Substitutions in a nanobody against a rhodanese domain-containing protein

The target is a rhodanese domain-containing protein from leotiomyceta: MAIANSASSPAPWHAAYPAPRNSQPEAIRREDVLEIMKLGQNKAGKDYVLVDLRRNDHEGGTIHGSINLPAQNLYPTIPTLYAIFKAAGLSKIIWYCSSSKGRGTRAASWFADYIEDQKDEQMQSLVLVEGIKG

The starting nanobody, numbered sequentially along its chain: QVQLQESGGGLVQAGGSLRLSCTTSGFTGNPNLVSWFRQAPGEEREFVGAIRFSSGRTDYADSVKGRFTISRDNAKNTFYLQMNSLKTEDTAVYYCARRSVLSAGNEYGVWGQGTQVTVSS

A model of the two together, with the target as the first chain:
């Protein structure tokens, strides 16, 4: 059954997946990310990861040290990503795309919901406000 | 920048009740976790309780369990601490706090200025 309310255009990339419970995830600004990166240089190891959700729209380059996980395939991989991030000791998972108006927000929300379902008191899922383009 | 402000403190007789509020400003999005702490003079800050946004799950220190309740207002980014059956040992400055997106790890780096609660016998 087609999702009738996905309008006259192609179905949204997330149409096969449930909506997140928290539609307005906690956010982080570019200047805050830069500050975290500076602090990481002054500490043994780091406790964050930047996840680039873009697939075909890498215009504007990438943030140093980010990993690319296109949003279109993300949802079913979240349990595995959580296990990897937890084993690595990461506490801040920062999601971004070009503007973070759709993909970034939804990814951050899905992951935040999963963190809560695991009763994890340590990990934060954050969306980069305005994405890489600012 | 996120800022927190507590209000609702005051003087109350033992056995009474107070409701504290924690209001945020400059906040973008819903916090994953908001916590309440308290500090009596000369003591370290003591965890009181916390609420998680997505599930509404609450956790409380043993010393307040059953007497204090944390909730939130869905229409505003406001969090409440309802304190019932107050005792003189509950006298303290009460703070709300959330994790800083700037700090390494999960440190509480964003704090309000606090609101005084005084319980008279």
């Amino acid at each position: 059954m087609a999702i009738a309310n996905s309008a006259s255009s192609p179905a949204p990339w997330h149409a096969a997946y449930p909506a997140p419970r928290n539609s307005q995830p906690e956010a982080i600004r570019r200047e805050d990310v830069l500050e975290i990166m500076k602090l990481g240089q002054n500490k043994a190891g780091k406790d964050y990861v930047l996840v680039d959700l873009r697939r075909n729209d890498h215009e504007g380059g990438t943030i140093h040290g980010s990993i690319n996980l296109p949003a279109q395939n993300l949802y079913p991989t979240i349990p595995t990503l959580y296990a990897i991030f937890k084993a690595a000791g990461l506490s801040k998972i920062i999601w971004y795309c070009s503007s973070s108006k759709g993909r970034g927000t939804r990814a951050a929300s899905w992951f935040a919901d999963y963190i809560e379902d695991q009763k994890d008191e340590q990990m934060q899922s954050l969306v980069l406000v305005e994405g890489i383009k600012g | 920048q996120v800022q927190l402000q507590e209000s609702g403190g005051g003087l109350v007789q033992a056995g009474g009740s107070l409701r504290l509020s924690c209001t945020t400003s400059g906040f973008t999005g819903n916090p994953n976790l908001v916590s309440w702490f308290r500090q009596a003079p000369g003591e370290e800050r003591e965890f009181v309780g916390a609420i998680r946004f997505s599930s509404g799950r609450t956790d409380y220190a043993d010393s307040v369990k059953g007497r204090f309740t944390i909730s939130r207002d869905n229409a505003k980014n406001t969090f409440y601490l309802q304190m019932n059956s107050l005792k003189t040992e509950d006298t303290a400055v009460y703070y709300c706090a959330r994790r800083s997106v700037l700090s390494a790890g999960n440190e509480y780096g964003v704090w309000g200025q606090g609101t005084q609660v005084t319980v008279s016998s």

Nothing here is measured experimentally; all structures and binding effects are computational predictions.

What does Ser103Asp do to the starting nanobody, our template? The backbone of Ser103, in CDR3, hydrogen-bonds to target Lys92. Predicted affinity decreases, and the template is kept. The design has no reliably modelled pose, so contacts cannot explain the loss.

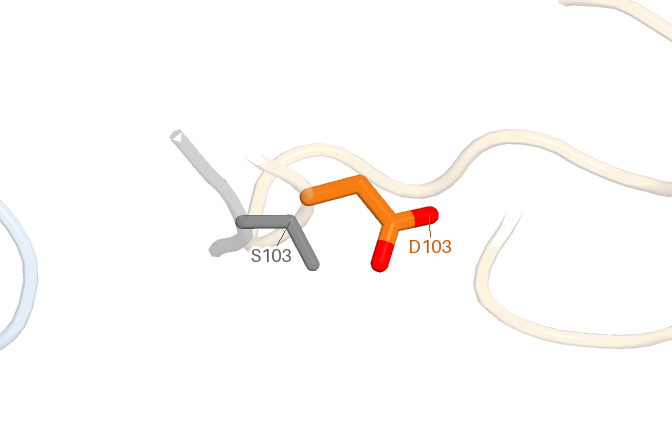
Ser103Asp, with the old side chain gray and the new one orange; target residues, blue in close-ups, are too distant to appear here. Only one of the repeated predictions is pictured each time, with dashes for its possible hydrogen bonds; the discussion ignores those that don't recur across predictions.

How does Val101Tyr fare? Val101, in CDR3, rests against target Glu26, Ile28 and Leu126. The substitution is predicted to be neutral and is not adopted. Tyrosine keeps these contacts and adds a hydrogen bond to target Asp32, whose value may be offset by the cost of shedding water.

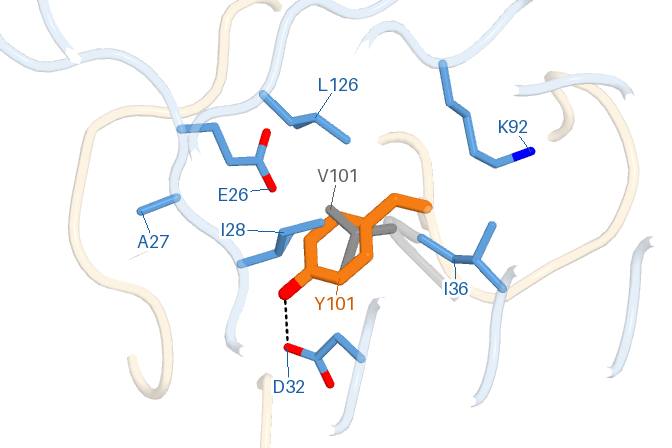
Val101Tyr with target Glu26, Ile28, Asp32 and Leu126.

What about Ser103Thr, at the serine whose backbone bonds to target Lys92? Predicted affinity is essentially unchanged, and the template stays. Threonine makes the same bond, as one would expect of a main-chain interaction.

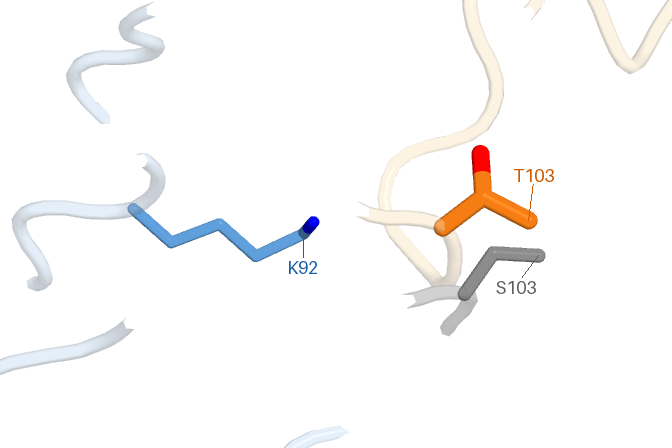
Ser103Thr beside target Lys92.

What follows from Arg99Tyr/Ser103Asp? In CDR3, Arg99 hydrogen-bonds to the target backbone at Glu121 and Gln122 and lies against Gln124, while Ser103 bonds to target Lys92. The pair is predicted to be strongly deleterious and is dropped. No dependable pose emerges, but Ser103Asp alone costs less, suggesting that replacing Arg99 adds to the damage.

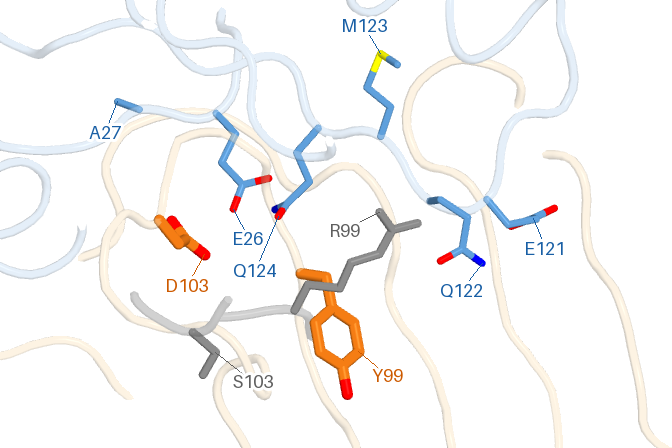
Arg99Tyr/Ser103Asp laid onto the template's pose, with target Glu121, Gln122 and Gln124.

How does the template respond to Arg98His? Arg98, in CDR3, forms a salt bridge with target Glu26. Predicted affinity is lower, so arginine remains. The new pose is uncertain, but the shorter, mostly uncharged histidine probably cannot maintain the bridge.

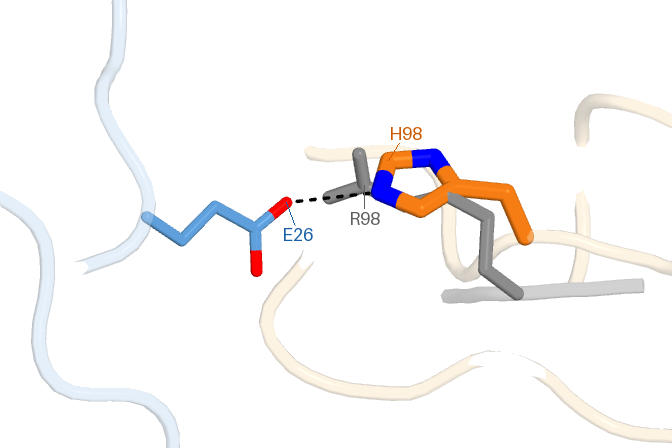
Arg98His beside target Glu26.

What happens with Pro31Tyr/Gly105Asp? Pro31, in CDR1, only grazes target Glu26, and the backbone of Gly105, in CDR3, hydrogen-bonds to target Asp47. Predicted affinity decreases sharply, and neither substitution is kept. The nanobody cannot be placed with confidence. Repulsion between the new aspartate and target Asp47 is plausible, though either substitution could be responsible.

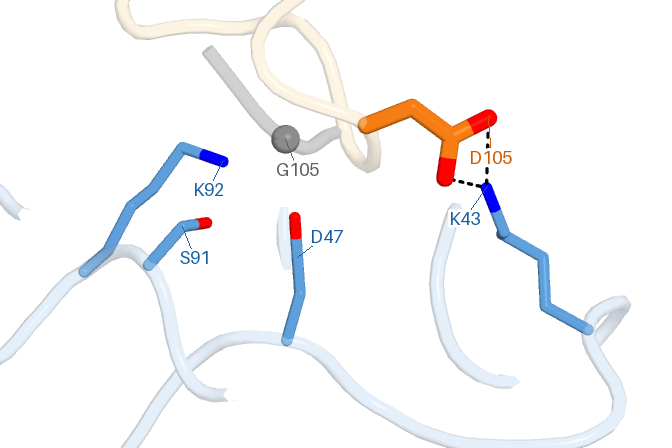
Gly105Asp with target Lys43, Asp47, Ser91 and Lys92.

What is the effect of Arg52Phe? Arg52, in CDR2, forms salt bridges with target Glu116 and Glu121 and hydrogen-bonds to the backbone of Asp120. The substitution is predicted to be beneficial, and this design becomes the template. The ring lies against target Glu116, Lys119, Asp120 and Glu121, where a helix gives way to a loop. Nanobody Leu33 also reaches target Glu121, while nanobody Thr28 leaves target Ala27. Packing against the nonpolar parts of these charged residues may be worth more than salt bridges that compete with water.

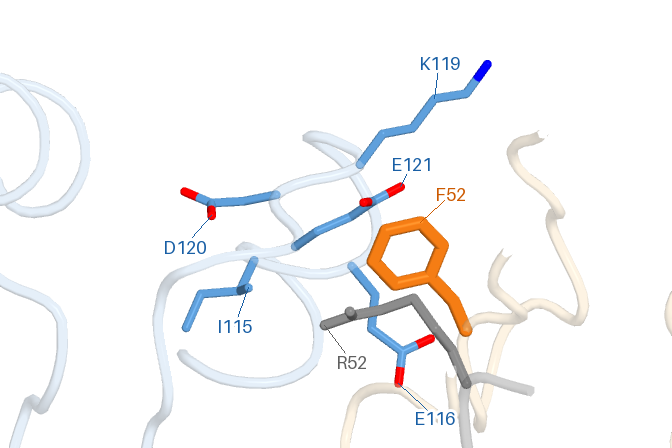
Arg52Phe with target Glu116, Lys119, Asp120 and Glu121.

What does Asn106Pro do? Asn106, in CDR3, touches target Gln122 and hydrogen-bonds to it. Predicted affinity increases, and the template takes up the proline. Pro106 sits against target Ser91, and the backbones of nanobody Ala104 and Gly105 gain hydrogen bonds to target Ser91 and Lys92, respectively. In this template, proline may restrain the loop in a shape suited to those bonds.

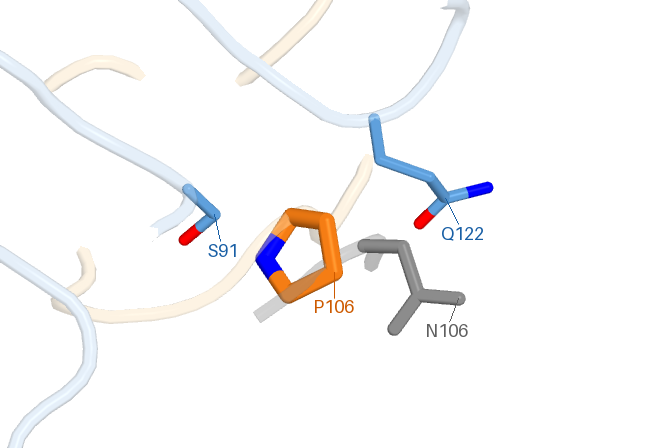
Asn106Pro with target Ser91 and Gln122.

How does Gly29Leu compare? Gly29, in CDR1, has only glancing contact with target Gln24, Pro25 and Glu26. Predicted affinity is lower, and glycine stays. Leucine finds no lasting partner, and nanobody Asn30 loses hydrogen bonds to target Asn22 and Gln24, although nanobody Phe27 gains contacts. The loop may rely on a backbone conformation that glycine adopts more easily.

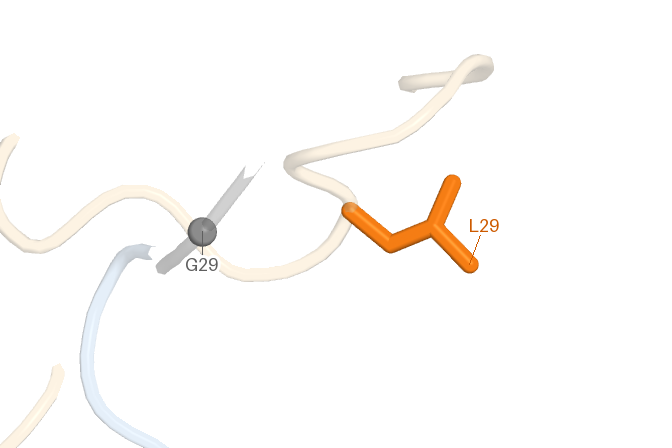
Gly29Leu, with the template laid onto the new pose and no target residue near enough to draw.

What does Gly105Asp do on its own? The backbone of Gly105 now hydrogen-bonds to target Lys92. The substitution is predicted to be deleterious and is set aside. Aspartate loses that bond and makes no consistent target contact, despite lysine's opposite charge. This stretch of CDR3 probably needs glycine's small size or flexibility.

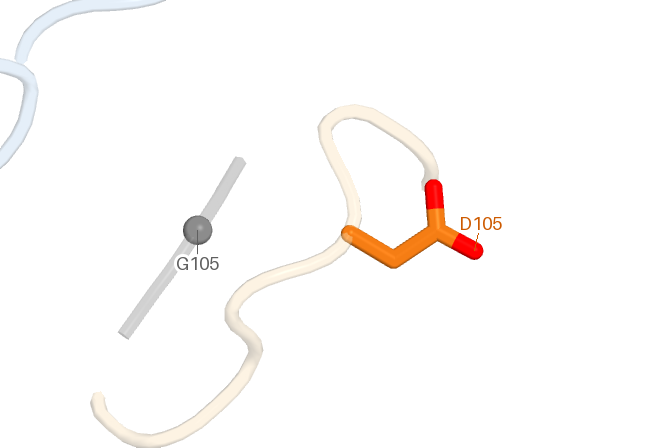
Gly105Asp, with the template laid onto the new pose and no target residue within drawing range.

What comes of Ser54Arg? Ser54, in CDR2, hydrogen-bonds through its backbone to target Glu116. Predicted affinity is much lower, so the template is unchanged. Arginine keeps that bond and adds a salt bridge with target Asp113 and bonds to the target backbone at Asn22 and Ser109. These gains do not explain the result. However, nanobody Asn30 trades its bonds to target Asn22 and Gln24 for different ones, so the bulky side chain may disturb CDR1.

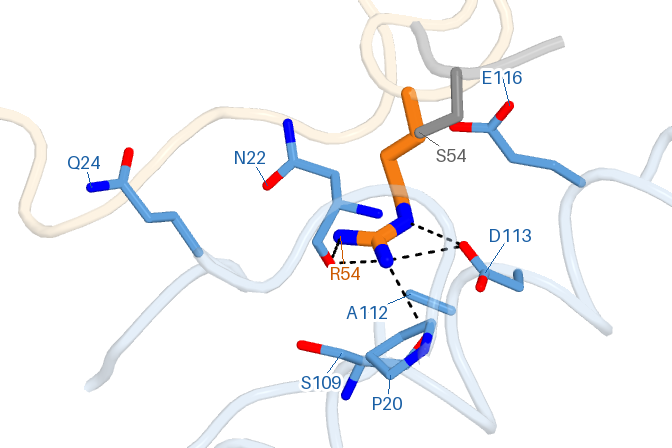
Ser54Arg with target Asn22, Ser109, Asp113 and Glu116.

How does Phe52Tyr fare? Phe52 lies against target Glu116, Lys119, Asp120 and Glu121. Predicted affinity decreases greatly, and phenylalanine is retained. Tyrosine hydrogen-bonds to target Glu121 but keeps its packing only with Glu116, and nanobody Gly105 and Pro106 lose contacts with target Lys92 and Ser91. Accommodating the hydroxyl seems to shift the ring, and perhaps the whole nanobody.

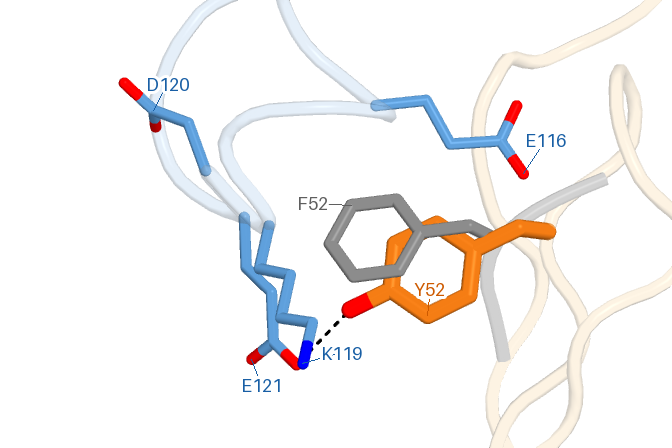
Phe52Tyr with target Glu116, Lys119, Asp120 and Glu121.

What about Arg99Ser? Arg99 bonds to the target backbone at Glu121 and Gln122 and rests on Gln122 and Gln124. Serine is predicted to be strongly deleterious here and is not adopted. It keeps only the Gln124 contact, and nanobody Ser100, Leu102 and Ala104 also lose interactions. Arginine's long reach to backbone carbonyls likely anchors much of CDR3.

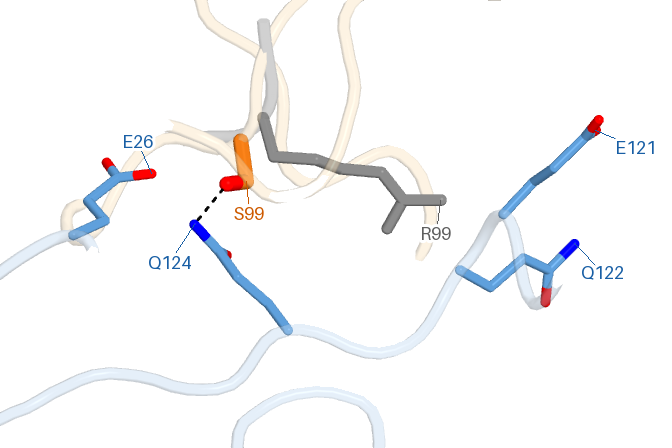
Arg99Ser with target Glu121, Gln122 and Gln124.

What happens with Arg57Tyr/Ala104Pro? Arg57, in CDR2, bonds to the backbone of target Asp117 and touches Lys119, while the backbone of Ala104, in CDR3, bonds to target Ser91. Predicted affinity is higher, and both substitutions enter the template. Tyr57 retains just the Lys119 contact. Pro104 keeps the Ser91 bond and adds packing against target Leu39 and Gly40, and nanobody Ser100 gains a backbone bond to target Gln124. Added packing and a stiffer loop may help, but neither substitution can be credited separately.

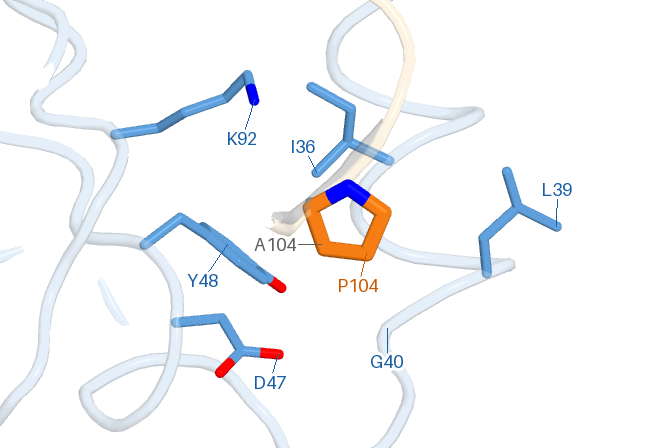
Ala104Pro with target Ile36, Leu39 and Gly40.

What does the reversal Pro106Asn do? Pro106 sits against target Ser91. The substitution is predicted to be neutral, and the template keeps proline. Asparagine also touches Ser91 and hydrogen-bonds to target Gln122. That bonding may make up for lost rigidity, or Pro104 may now restrain the loop sufficiently.

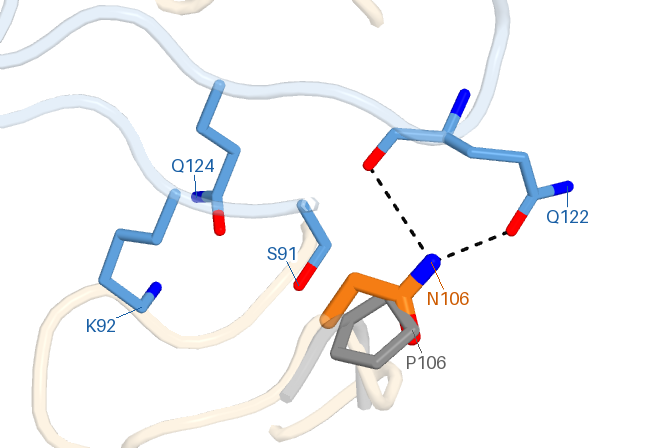
Pro106Asn with target Ser91 and Gln122.

How does Phe53Tyr/Ser103Leu compare? Phe53, in CDR2, brushes target Asn22 and Glu116, and the backbone of Ser103 bonds to target Lys92. Predicted affinity is about the same, so the template stands. Tyr53 settles against target Asn22, and Leu103 preserves the backbone bond. Both positions appear tolerant of these side chains, although opposing effects could cancel.

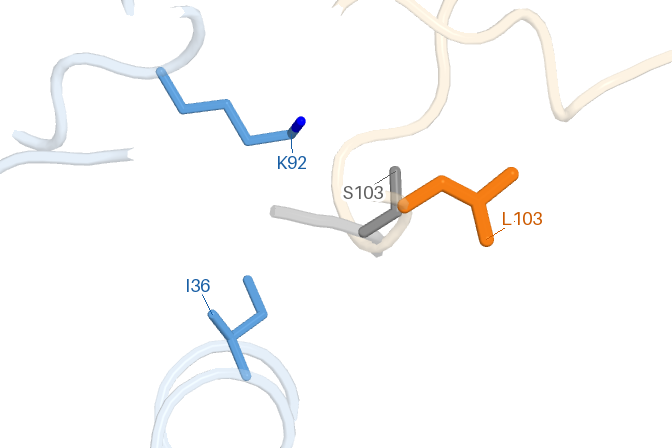
Ser103Leu with target Ile36 and Lys92.

The best design overall carries Arg52Phe/Arg57Tyr/Ala104Pro/Asn106Pro, with a confidently modelled interface and much higher predicted affinity than the start: QVQLQESGGGLVQAGGSLRLSCTTSGFTGNPNLVSWFRQAPGEEREFVGAIFFSSGYTDYADSVKGRFTISRDNAKNTFYLQMNSLKTEDTAVYYCARRSVLSPGPEYGVWGQGTQVTVSS

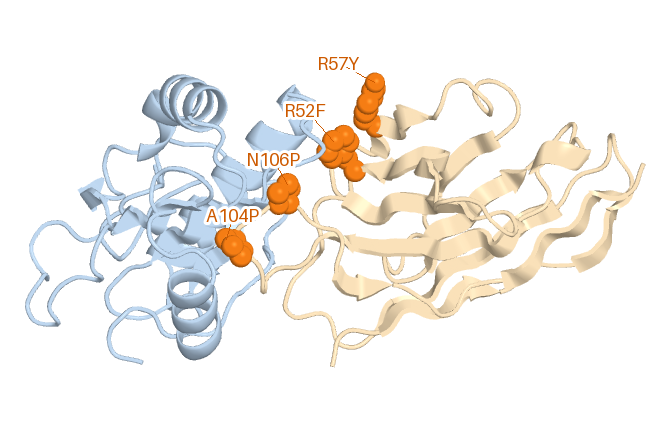
The whole final complex, with the target pale blue, the nanobody pale orange and side chains that differ from the start as orange spheres.

Against this target, the predictions favor phenylalanine at nanobody position 52, lying on target Glu116 and the loop from Lys119 to Glu121. They also favor arginine at 98, paired with target Glu26, and at 99, reaching the target backbone around Glu121. CDR3 does best presenting its backbone to target Ser91 and Lys92, with glycine at 105 and proline nearby. Pro104 is favored together with Tyr57, and with both present, position 106 accepts proline or asparagine. Small residues are preferred at nanobody positions 29 and 54, probably to preserve the hydrogen bonds of Asn30.

Nanobody positions 53, 101 and 103 appear to tolerate the uncharged alternatives tried. The predictions argue against aspartate at 103 or 105, tyrosine at 52, bulk at 29 or 54, and replacing Arg98 or Arg99. An added hydrogen bond or salt bridge does not by itself raise predicted affinity, especially when contacts elsewhere are lost.